# Reading a binding site: a nanobody against MreB

How does a small protein hold on to a surface that is greasy in one place and polar in the next? This site poses that problem. Its helices offer aromatic and aliphatic side chains with a positive charge among them, while a neighboring strand and loop offer large tryptophans and a backbone that can hydrogen-bond. A good binder has to fill the greasy parts without burying polar groups that go unsatisfied.

The target is rod shape-determining protein MreB from Halomonadaceae, possibly a single domain of it. The binder is a nanobody, a single antibody domain that binds mainly through three loops, CDR1 to CDR3. Each step below tests one substitution on the running best, the best design so far. The structures are computed models, the effects on binding are estimated from them, and no experiment has yet checked either.

Target sequence: MLTLLQDDVMIDVRVAAEGRDDECEAIVRPATDRQRHDLGRAAVGQAWMAWTPTGSELRTIKFMPPKPLRDRDSRELLKSYRFALRVAETYEVTTLALPLPEQAGLSRPEEVLEGELIHTLLGECGALRHLRHLRLHASGEQEAVRYADRLADHQRRHGQSA

Starting binder sequence: QVQLVESGGGLVQAGGSLRLSCAASGAIFRLKVITWFRQAPGKEREFVAAVNLNDGGTTYLPSVKGRFTISRDNAKNTVYLQMSSLKPEDTAVYYCGGGGIPGAPFSEQYDYWGQGTQVTVSS

The predicted pose of the binder on its target:
């Protein structure tokens, strides 16, 4: 299990246990098919805090990545992840679980887009004043290894400047 | 086209209370959420509280939770922000925004805006 420290944010990758990440204060979940229908295409790329009818607990952040994921949708994919992190910042979340694309129900992105996603997440960390732990949830071992390798590559490149 | 008009701002001493109003008119069927934002001098608009116009669910900025209450009067198409235990740091122009994504905390996610109402909390 790789752990990276980026701008005071600890980042790791774990294969998601079904319904059991109670180590994080909040979790990001993709919009359901019903939510996608009700909110329409204008909400693709957006994120928001889930409502509760009787009160507010900071538990679930929703986001709407493009589904299905097509080559032309790379910008909206990255936007949805950026906005999910910014929602977490708005609500002063300190520990967050964030699904990687296949765990979020998307097809595997092309390799270039997987790299762009990692760069996007790492680039947002400098603006996150409250977040201390970002846990990337993978759908299985193969997705986990691909993203852990990209985090490790980033760490080597930035650790080799001496 | 939707019009939003804020009112109820003013000067109040710390610890005091104010109630702000956001009156909606026009094509209000397009609104899924009305949200209060605030903007202090030199700062960006900051999310304060939102109400889901379909199910009445609410959410709040952590620093105002317990002091502010957002509510809606359906008969008047008006959303209220009851502010209590006011602090000097609550001083800002308060805006209501209207949009289609309940729970969205960012000003660029909102299509309709009022003109704002000034709240000043003196120490």
């Amino acid at each position: 299990m790789l752990t990276l420290l980026q701008d005071d944010v600890m980042i790791d990758v774990r294969v998601a246990a079904e319904g059991r990440d109670d180590e994080c204060e909040a979790i990001v979940r993709p919009a359901t098919d019903r939510q996608r229908h009700d909110l329409g295409r204008a909400a693709v790329g957006q994120a928001w805090m889930a409502w509760t009818p009787t009160g507010s607990e900071l538990r679930t952040i929703k986001f709407m990545p493009p589904k299905p994921l097509r080559d032309r949708d790379s910008r909206e994919l990255l936007k949805s992840y950026r906005f999910a992190l910014r929602v977490a910042e708005t609500y002063e979340v300190t520990t967050l679980a964030l699904p990687l694309p296949e765990q979020a129900g998307l097809s595997r992105p092309e390799e270039v887009l997987e790299g762009e996603l990692i760069h996007t997440l790492l680039g947002e960390c400098g603006a996150l004043r409250h977040l201390r732990h970002l846990r990337l949830h993978a759908s299985g071992e193969q997705e986990a290894v691909r993203y852990a390798d990209r985090l490790a590559d980033h760490q080597r490149r930035h650790g080799q400047s001496a | 086209q939707v019009q939003l008009v804020e009112s109820g701002g003013g000067l109040v001493q710390a610890g005091g209370s104010l109630r702000l109003s956001c009156a909606a008119s026009g094509a209000i069927f397009r609104l899924k959420v009305i949200t209060w934002f605030r903007q202090a001098p030199g700062k960006e608009r900051e999310f304060v509280a939102a109400v889901n116009l379909n199910d009445g669910g609410t959410t709040y900025l952590p620093s105002v939770k317990g002091r502010f209450t957002i509510s809606r009067d359906n008969a008047k198409n008006t959303v209220y922000l009851q502010m209590s235990s006011l602090k000097p740091e609550d001083t800002a122009v308060y805006y209501c925004g209207g949009g289609g994504i309940p729970g969205a905390p960012f000003s660029e996610q909102y299509d309709y805006w009022g003109q704002g109402t000034q709240v000043t909390v003196s120490s």

Residues are numbered sequentially along each chain. On the target, Phe83, Arg86, Val87, Thr90 and Tyr91 lie on a helix, Ala43 lies on another, Gln46 to Met49 form the strand, and Trp51 sits in the loop after it. The starting design is the first running best.

## Where CDR3 meets the helix

Position 105 of the binder lies in CDR3. How does the Pro105 to Phe variant bind the target compared with the running best?

Prediction: it binds more weakly, so Pro105 stays. In the running best, Pro105 packs against the target's Val87 and Tyr91. The model cannot place Phe105 with confidence, so no clear contact replaces that packing. Phe is greasy enough for this patch, so its bulk may be the difficulty.

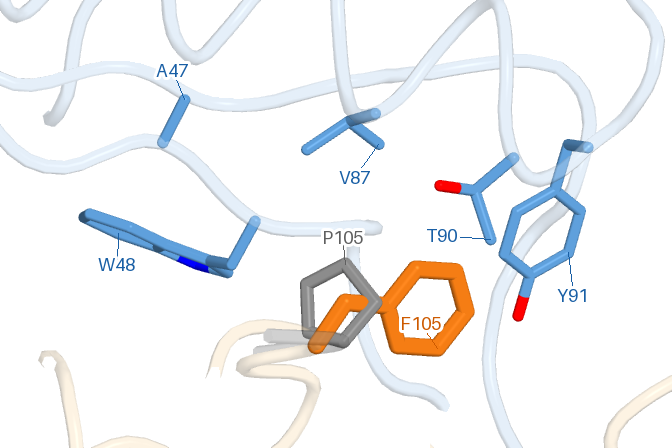
Close-up of Pro105 to Phe, with the old side chain in gray, the new one in orange, and the target's Ala47, Trp48, Val87, Thr90 and Tyr91 in blue. In every panel, a dashed line is a polar contact in that particular model; a bond that most other predictions lack is treated as absent in the text.

Now take the Pro105 to Val variant, at the same position: does binding to the target drop?

Prediction: no, it climbs, and Val105 joins the running best. The new side chain still packs on the target's Val87 and Tyr91, and it adds Thr90. A likely reason is that Val is hydrophobic like Phe but much smaller, so it can cover this patch without crowding it.

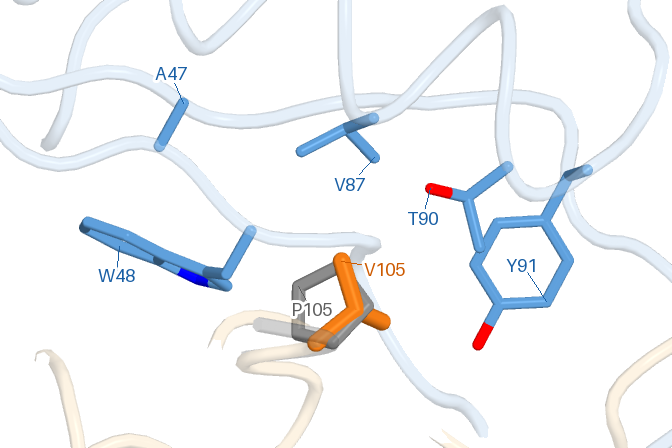
Close-up of Pro105 to Val, with the target's Ala47, Trp48, Val87, Thr90 and Tyr91.

Next door in CDR3 is Phe106. How does binding shift, if at all, with the Phe106 to Tyr variant?

Prediction: it shifts downward, and Phe106 is kept. Phe106 packs on the target's Phe83, Arg86 and Val87. Tyr106 holds on to Phe83 and Arg86 and loses Val87, while its side chain gains hydrogen bonds to Thr90 and to the backbone of Arg86. Two added hydrogen bonds would suggest a gain, so the contacts alone don't explain the result. Perhaps the cost of burying a polar hydroxyl outweighs them.

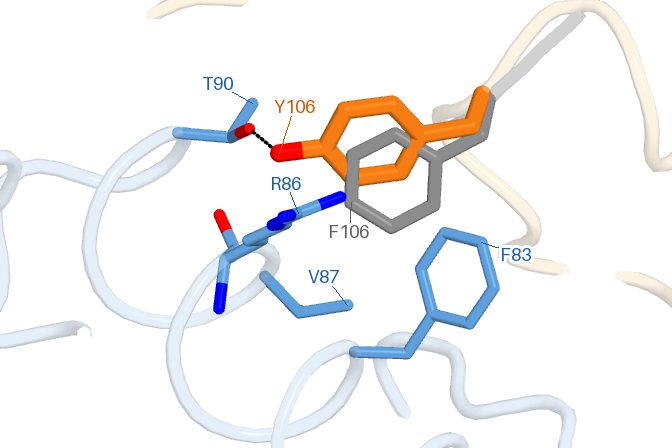
Close-up of Phe106 to Tyr, with the target's Phe83, Arg86, Val87 and Thr90.

## Along CDR3, from 102 to 106

Position 102 is nearer the start of CDR3. If the binder carried Pro102 to Trp, would its binding to the target get stronger?

Prediction: no, it would weaken instead, and Pro102 remains. Both Pro102 and Trp102 only graze the target's Trp48 and Met49. The visible change is elsewhere: the binder's Asn52 and Thr59, both in CDR2, lose their packing on the target's Trp51. The much larger Trp may disturb how the loops settle together.

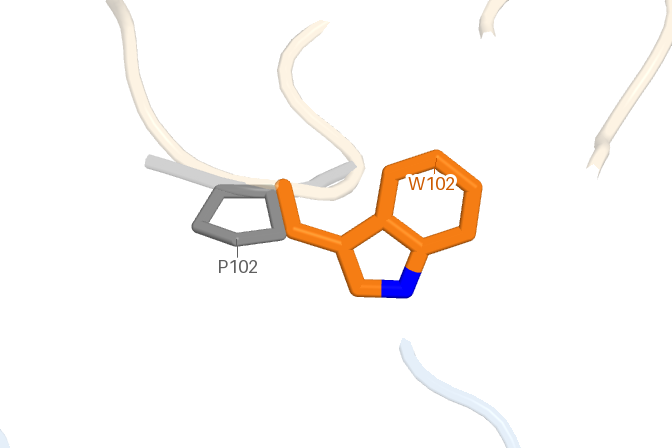
Close-up of Pro102 to Trp, with no target residue drawn.

Back at position 106, does Phe106 to His compromise binding relative to the running best?

Prediction: no, it roughly matches it, and without a gain the running best keeps Phe106. His106 packs only on the target's Phe83, giving up Arg86 and Val87. Meanwhile the binder's Phe47, in the framework, picks up packing on Thr90. That new contact may offset some of the loss.

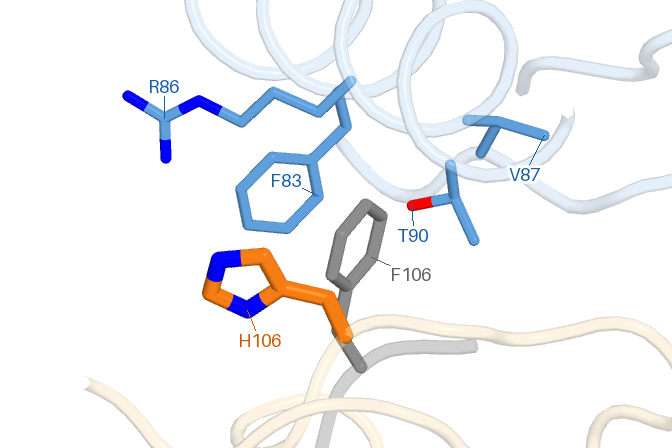
Close-up of Phe106 to His, with the target's Phe83, Arg86, Val87 and Thr90.

Gly103 sits in the middle of CDR3 and has no side chain. Would Gly103 to Lys give a better binder than the running best?

Prediction: no, a much worse one, so Gly103 stays. The backbone of Gly103 hydrogen-bonds with the backbone of the target's Met49. Lys103 has no confident placement, and that bond is no longer seen. A long, charged side chain probably doesn't fit where the binder had almost nothing.

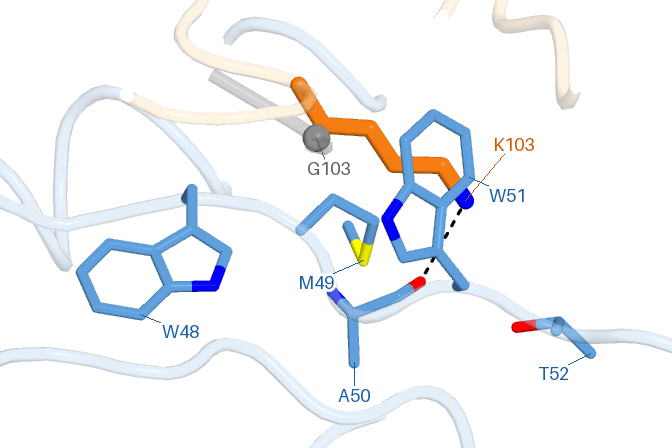
Close-up of Gly103 to Lys, with the target's Trp48, Met49, Ala50, Trp51 and Thr52.

## CDR2 and the start of CDR3

Asp55 lies in CDR2. How does the Asp55 to Asn variant bind compared with the running best?

Prediction: more weakly, and Asp55 is retained. Asp55 makes only slight contact with the target's Trp51, and Asn55 makes only slight contact with Pro53. Phe47 of the binder even gains packing on Thr90. The contacts therefore don't account for the drop. The substitution removes a negative charge at nearly constant size, which may matter.

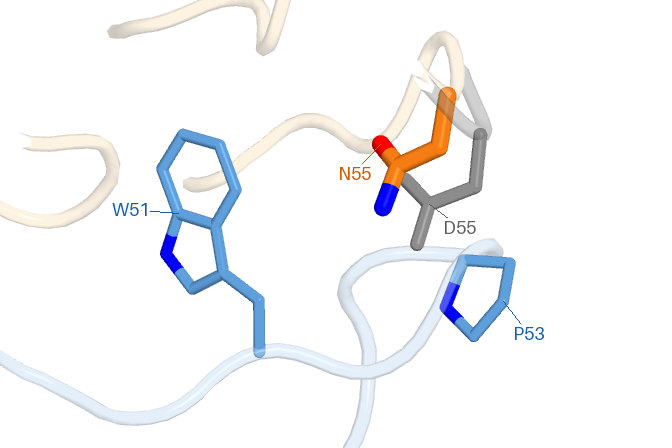
Close-up of Asp55 to Asn, with the target's Trp51 and Pro53.

Consider Pro102 to His, again in CDR3: does binding to the target drop?

Prediction: yes, by a large margin, and Pro102 stays in place. As with Trp, the new side chain merely grazes the target's Trp48 and Met49, as Pro102 did. The binder's Asn52 again loses its packing on Trp51. So large a drop is not explained by that one contact, though losing proline's rigidity may contribute.

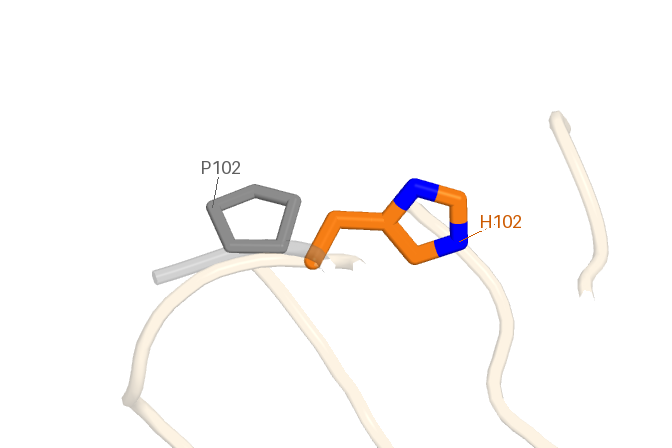
Close-up of Pro102 to His, with no target residue drawn.

## The helix side of CDR3 again

Position 106 returns with an unbranched, flexible side chain. How does binding shift, if at all, with Phe106 to Met?

Prediction: it shifts upward, and Met106 joins Val105 in the running best. Met106 packs on the target's Phe83 and Arg86 but not on Val87. Around it, the binder's Phe47 gains packing on Thr90 and Gln109 gains packing on Phe83. Met is hydrophobic and flexible, which may let its neighbors settle closer to the helix.

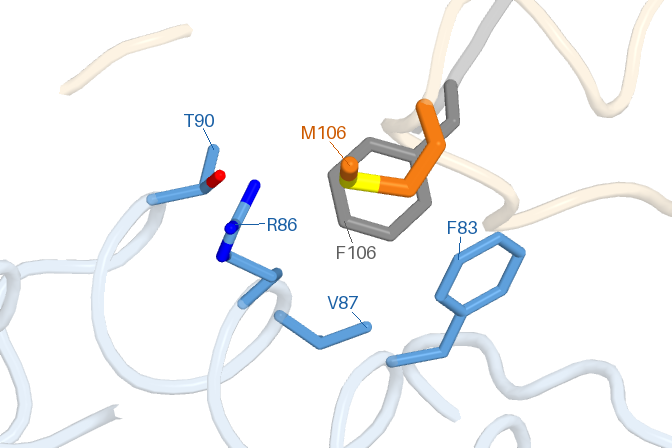
Close-up of Phe106 to Met, with the target's Phe83, Arg86, Val87 and Thr90.

Gln109 is near the end of CDR3. If the binder carried Gln109 to Asn, would its binding get stronger?

Prediction: no, it would weaken severely, so Gln109 is kept. The side chain of Gln109 hydrogen-bonds to the target's Gln46 and to the backbone of Ala47, and it packs on Gln46 and Phe83. Asn109 keeps only the hydrogen bond to Gln46. Both carry the same amide group, but Asn is shorter and probably can't reach the rest.

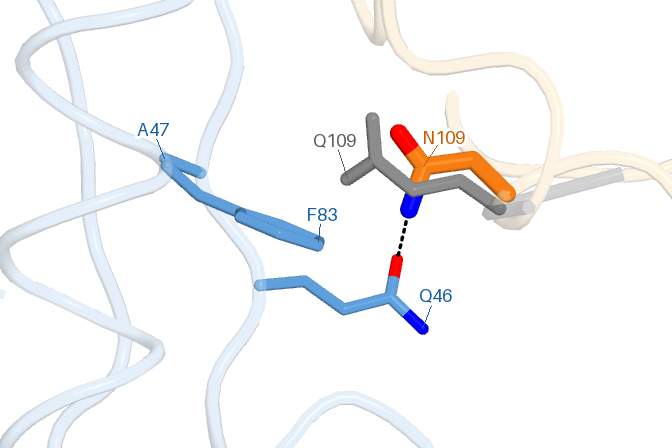
Close-up of Gln109 to Asn, with the target's Gln46, Ala47 and Phe83.

Glu108 is the neighboring CDR3 residue. Does Glu108 to Gln compromise binding relative to the running best?

Prediction: yes, it does, and Glu108 stays. Both side chains pack on the target's Phe83, so the contacts look alike. Glu and Gln are close in size, which points to the lost negative charge as the likely cause, although no contact shows what that charge does.

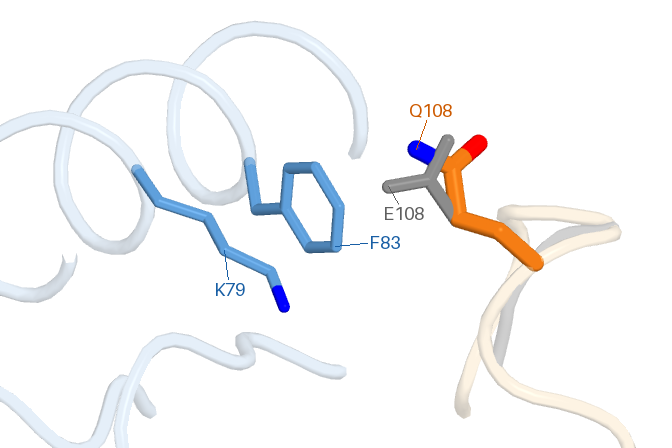
Close-up of Glu108 to Gln, with the target's Lys79 and Phe83.

## Gly103 beside the strand

Would Gly103 to His give a better binder than the running best?

Prediction: no, a worse one, so Gly103 holds its place. The backbone hydrogen bond with the target's Met49 survives, and the binder's Lys32, in CDR1, gains a hydrogen bond to the backbone of Asp38. Against that, Asn52 loses its packing on Trp51 and Gln109 loses its packing on Gln46. The added side chain may push these neighbors out of place.

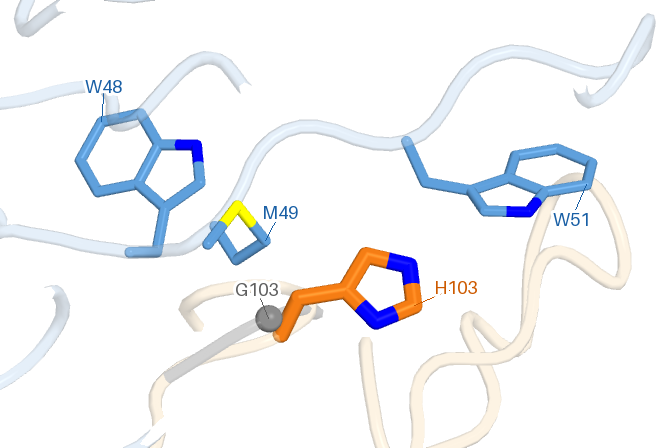
Close-up of Gly103 to His, with the target's Trp48, Met49 and Trp51.

How does the smaller Gly103 to Asn variant bind compared with the running best?

Prediction: far more weakly, and Gly103 remains. Asn103 packs on the target's Trp48 and Trp51, and its side chain hydrogen-bonds to the backbone of Met49. The original backbone-to-backbone bond is gone, however. The new contacts apparently don't make up for placing a polar side chain here.

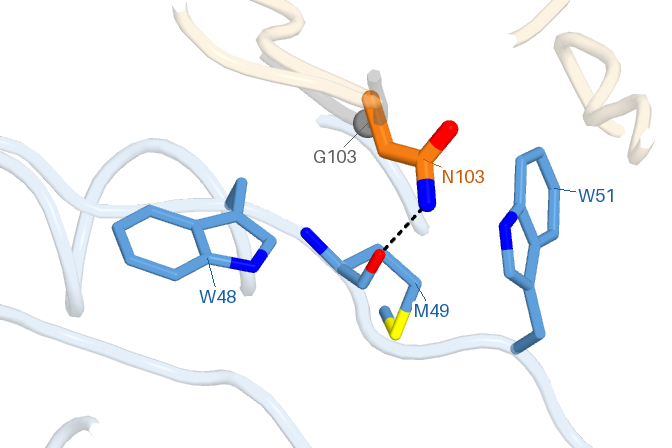
Close-up of Gly103 to Asn, with the target's Trp48, Met49 and Trp51.

Now Gly103 to Glu, which brings a negative charge: does binding drop?

Prediction: yes, heavily, and Gly103 is kept once more. Glu103 has no confident placement, and the backbone bond to the target's Met49 is lost from view. Lys fares just as badly here, so the sign of the charge seems to matter less than the presence of a side chain.

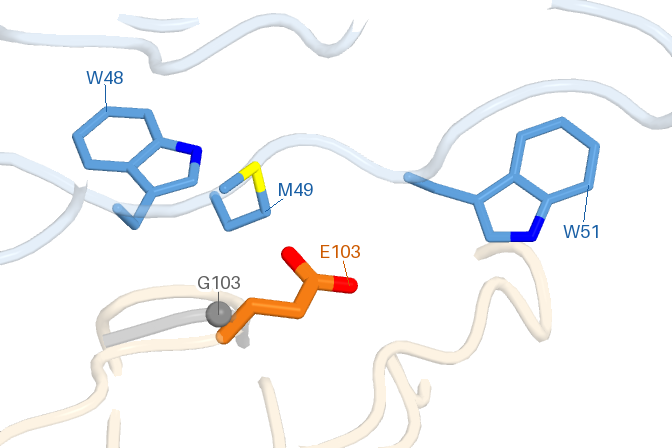
Close-up of Gly103 to Glu, with the target's Trp48, Met49 and Trp51.

## From the strand to the tryptophan loop

Ile101 is in the first part of CDR3. How does binding shift, if at all, with Ile101 to Thr?

Prediction: it shifts sharply downward, so Ile101 stays. Ile101 packs on the target's Ala43, Gln46 and Trp48, whereas Thr101 reaches only Trp48. The binder's Thr59 gains packing on Tyr91, which seems to be poor compensation. Thr is smaller and more polar, so it likely fills this greasy spot less well.

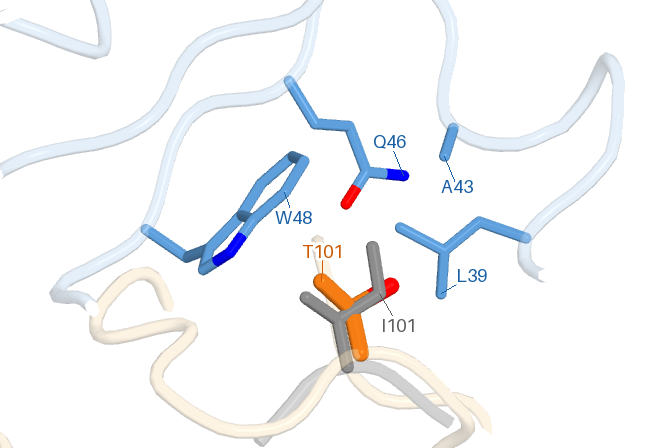
Close-up of Ile101 to Thr, with the target's Leu39, Ala43, Gln46 and Trp48.

Thr59 is in CDR2. If the binder carried Thr59 to Phe, would its binding get stronger?

Prediction: yes, it would, and Phe59 joins Val105 and Met106 in the running best. Thr59 packs on the target's Trp51 and hydrogen-bonds to Tyr91. Phe59 gives up that bond and packs on both Met49 and Trp51. Lys32 also gains a hydrogen bond to the backbone of Asp38, while Gln109 loses its packing on Gln46. A large aromatic side chain probably suits this greasy surface better than a small polar one.

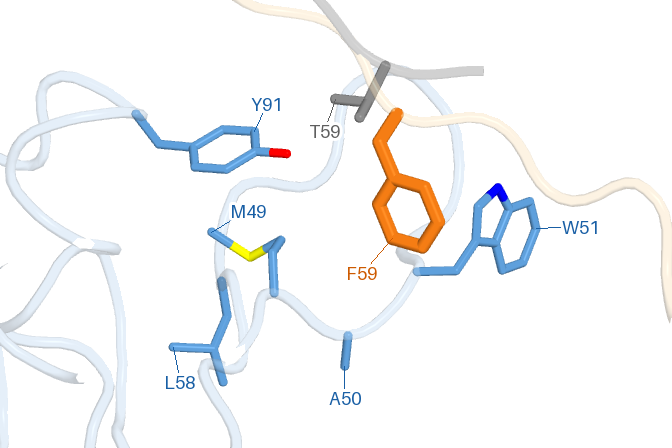
Close-up of Thr59 to Phe, with the target's Met49, Ala50, Trp51, Leu58 and Tyr91.

Gly100 opens this stretch of CDR3. Does Gly100 to Thr compromise binding relative to the running best?

Prediction: no, it about matches it, and with nothing gained Gly100 is kept. Both residues only graze the target's Leu39, so there is little contact here to win or lose.

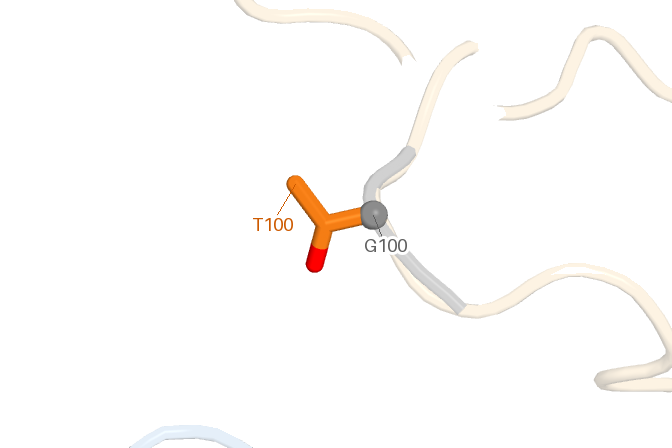
Close-up of Gly100 to Thr, with no target residue drawn.

## The final design

The overall best carries Thr59 to Phe, Pro105 to Val and Phe106 to Met, and it is predicted to bind far better than the starting design.

Final binder sequence: QVQLVESGGGLVQAGGSLRLSCAASGAIFRLKVITWFRQAPGKEREFVAAVNLNDGGTFYLPSVKGRFTISRDNAKNTVYLQMSSLKPEDTAVYYCGGGGIPGAVMSEQYDYWGQGTQVTVSS

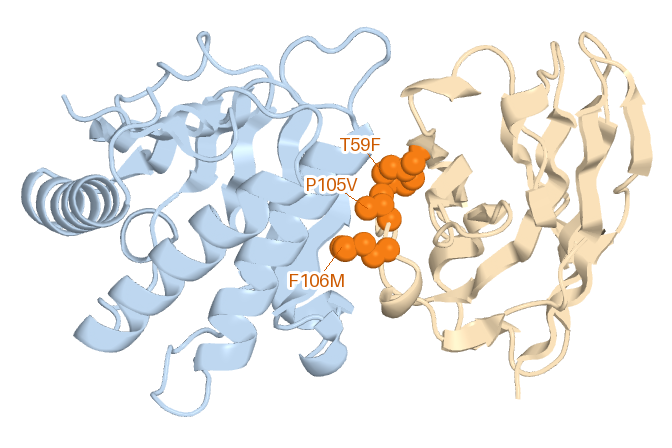
The whole final complex, with the target in pale blue, the binder in pale orange, and the side chains that differ from the start as orange spheres.

## What this target wants from a binder

The predictions favor hydrophobic side chains matched in size to each patch. Against the helix, position 105 favors compact Val over Pro or bulky Phe, and position 106 favors flexible Met over Phe, His or Tyr. Near Met49 and Trp51, position 59 favors aromatic Phe over Thr. Ile101 appears worth keeping for its packing beside the strand.

Polar groups seem to pay when their reach is right. Gln109 spans Gln46 and the backbone of Ala47, and shorter Asn does not. Glu108 and Asp55 are each favored over their uncharged counterparts, though the contacts don't show why.

The predictions advise against adding a side chain at Gly103, where Lys, His, Asn and Glu all lose, and against replacing Pro102 with Trp or His. Gly100 tolerates Thr without benefit. Phe47, Pro62 and Lys32 also touch the target in the final model, but no substitution tests them, so their importance remains open.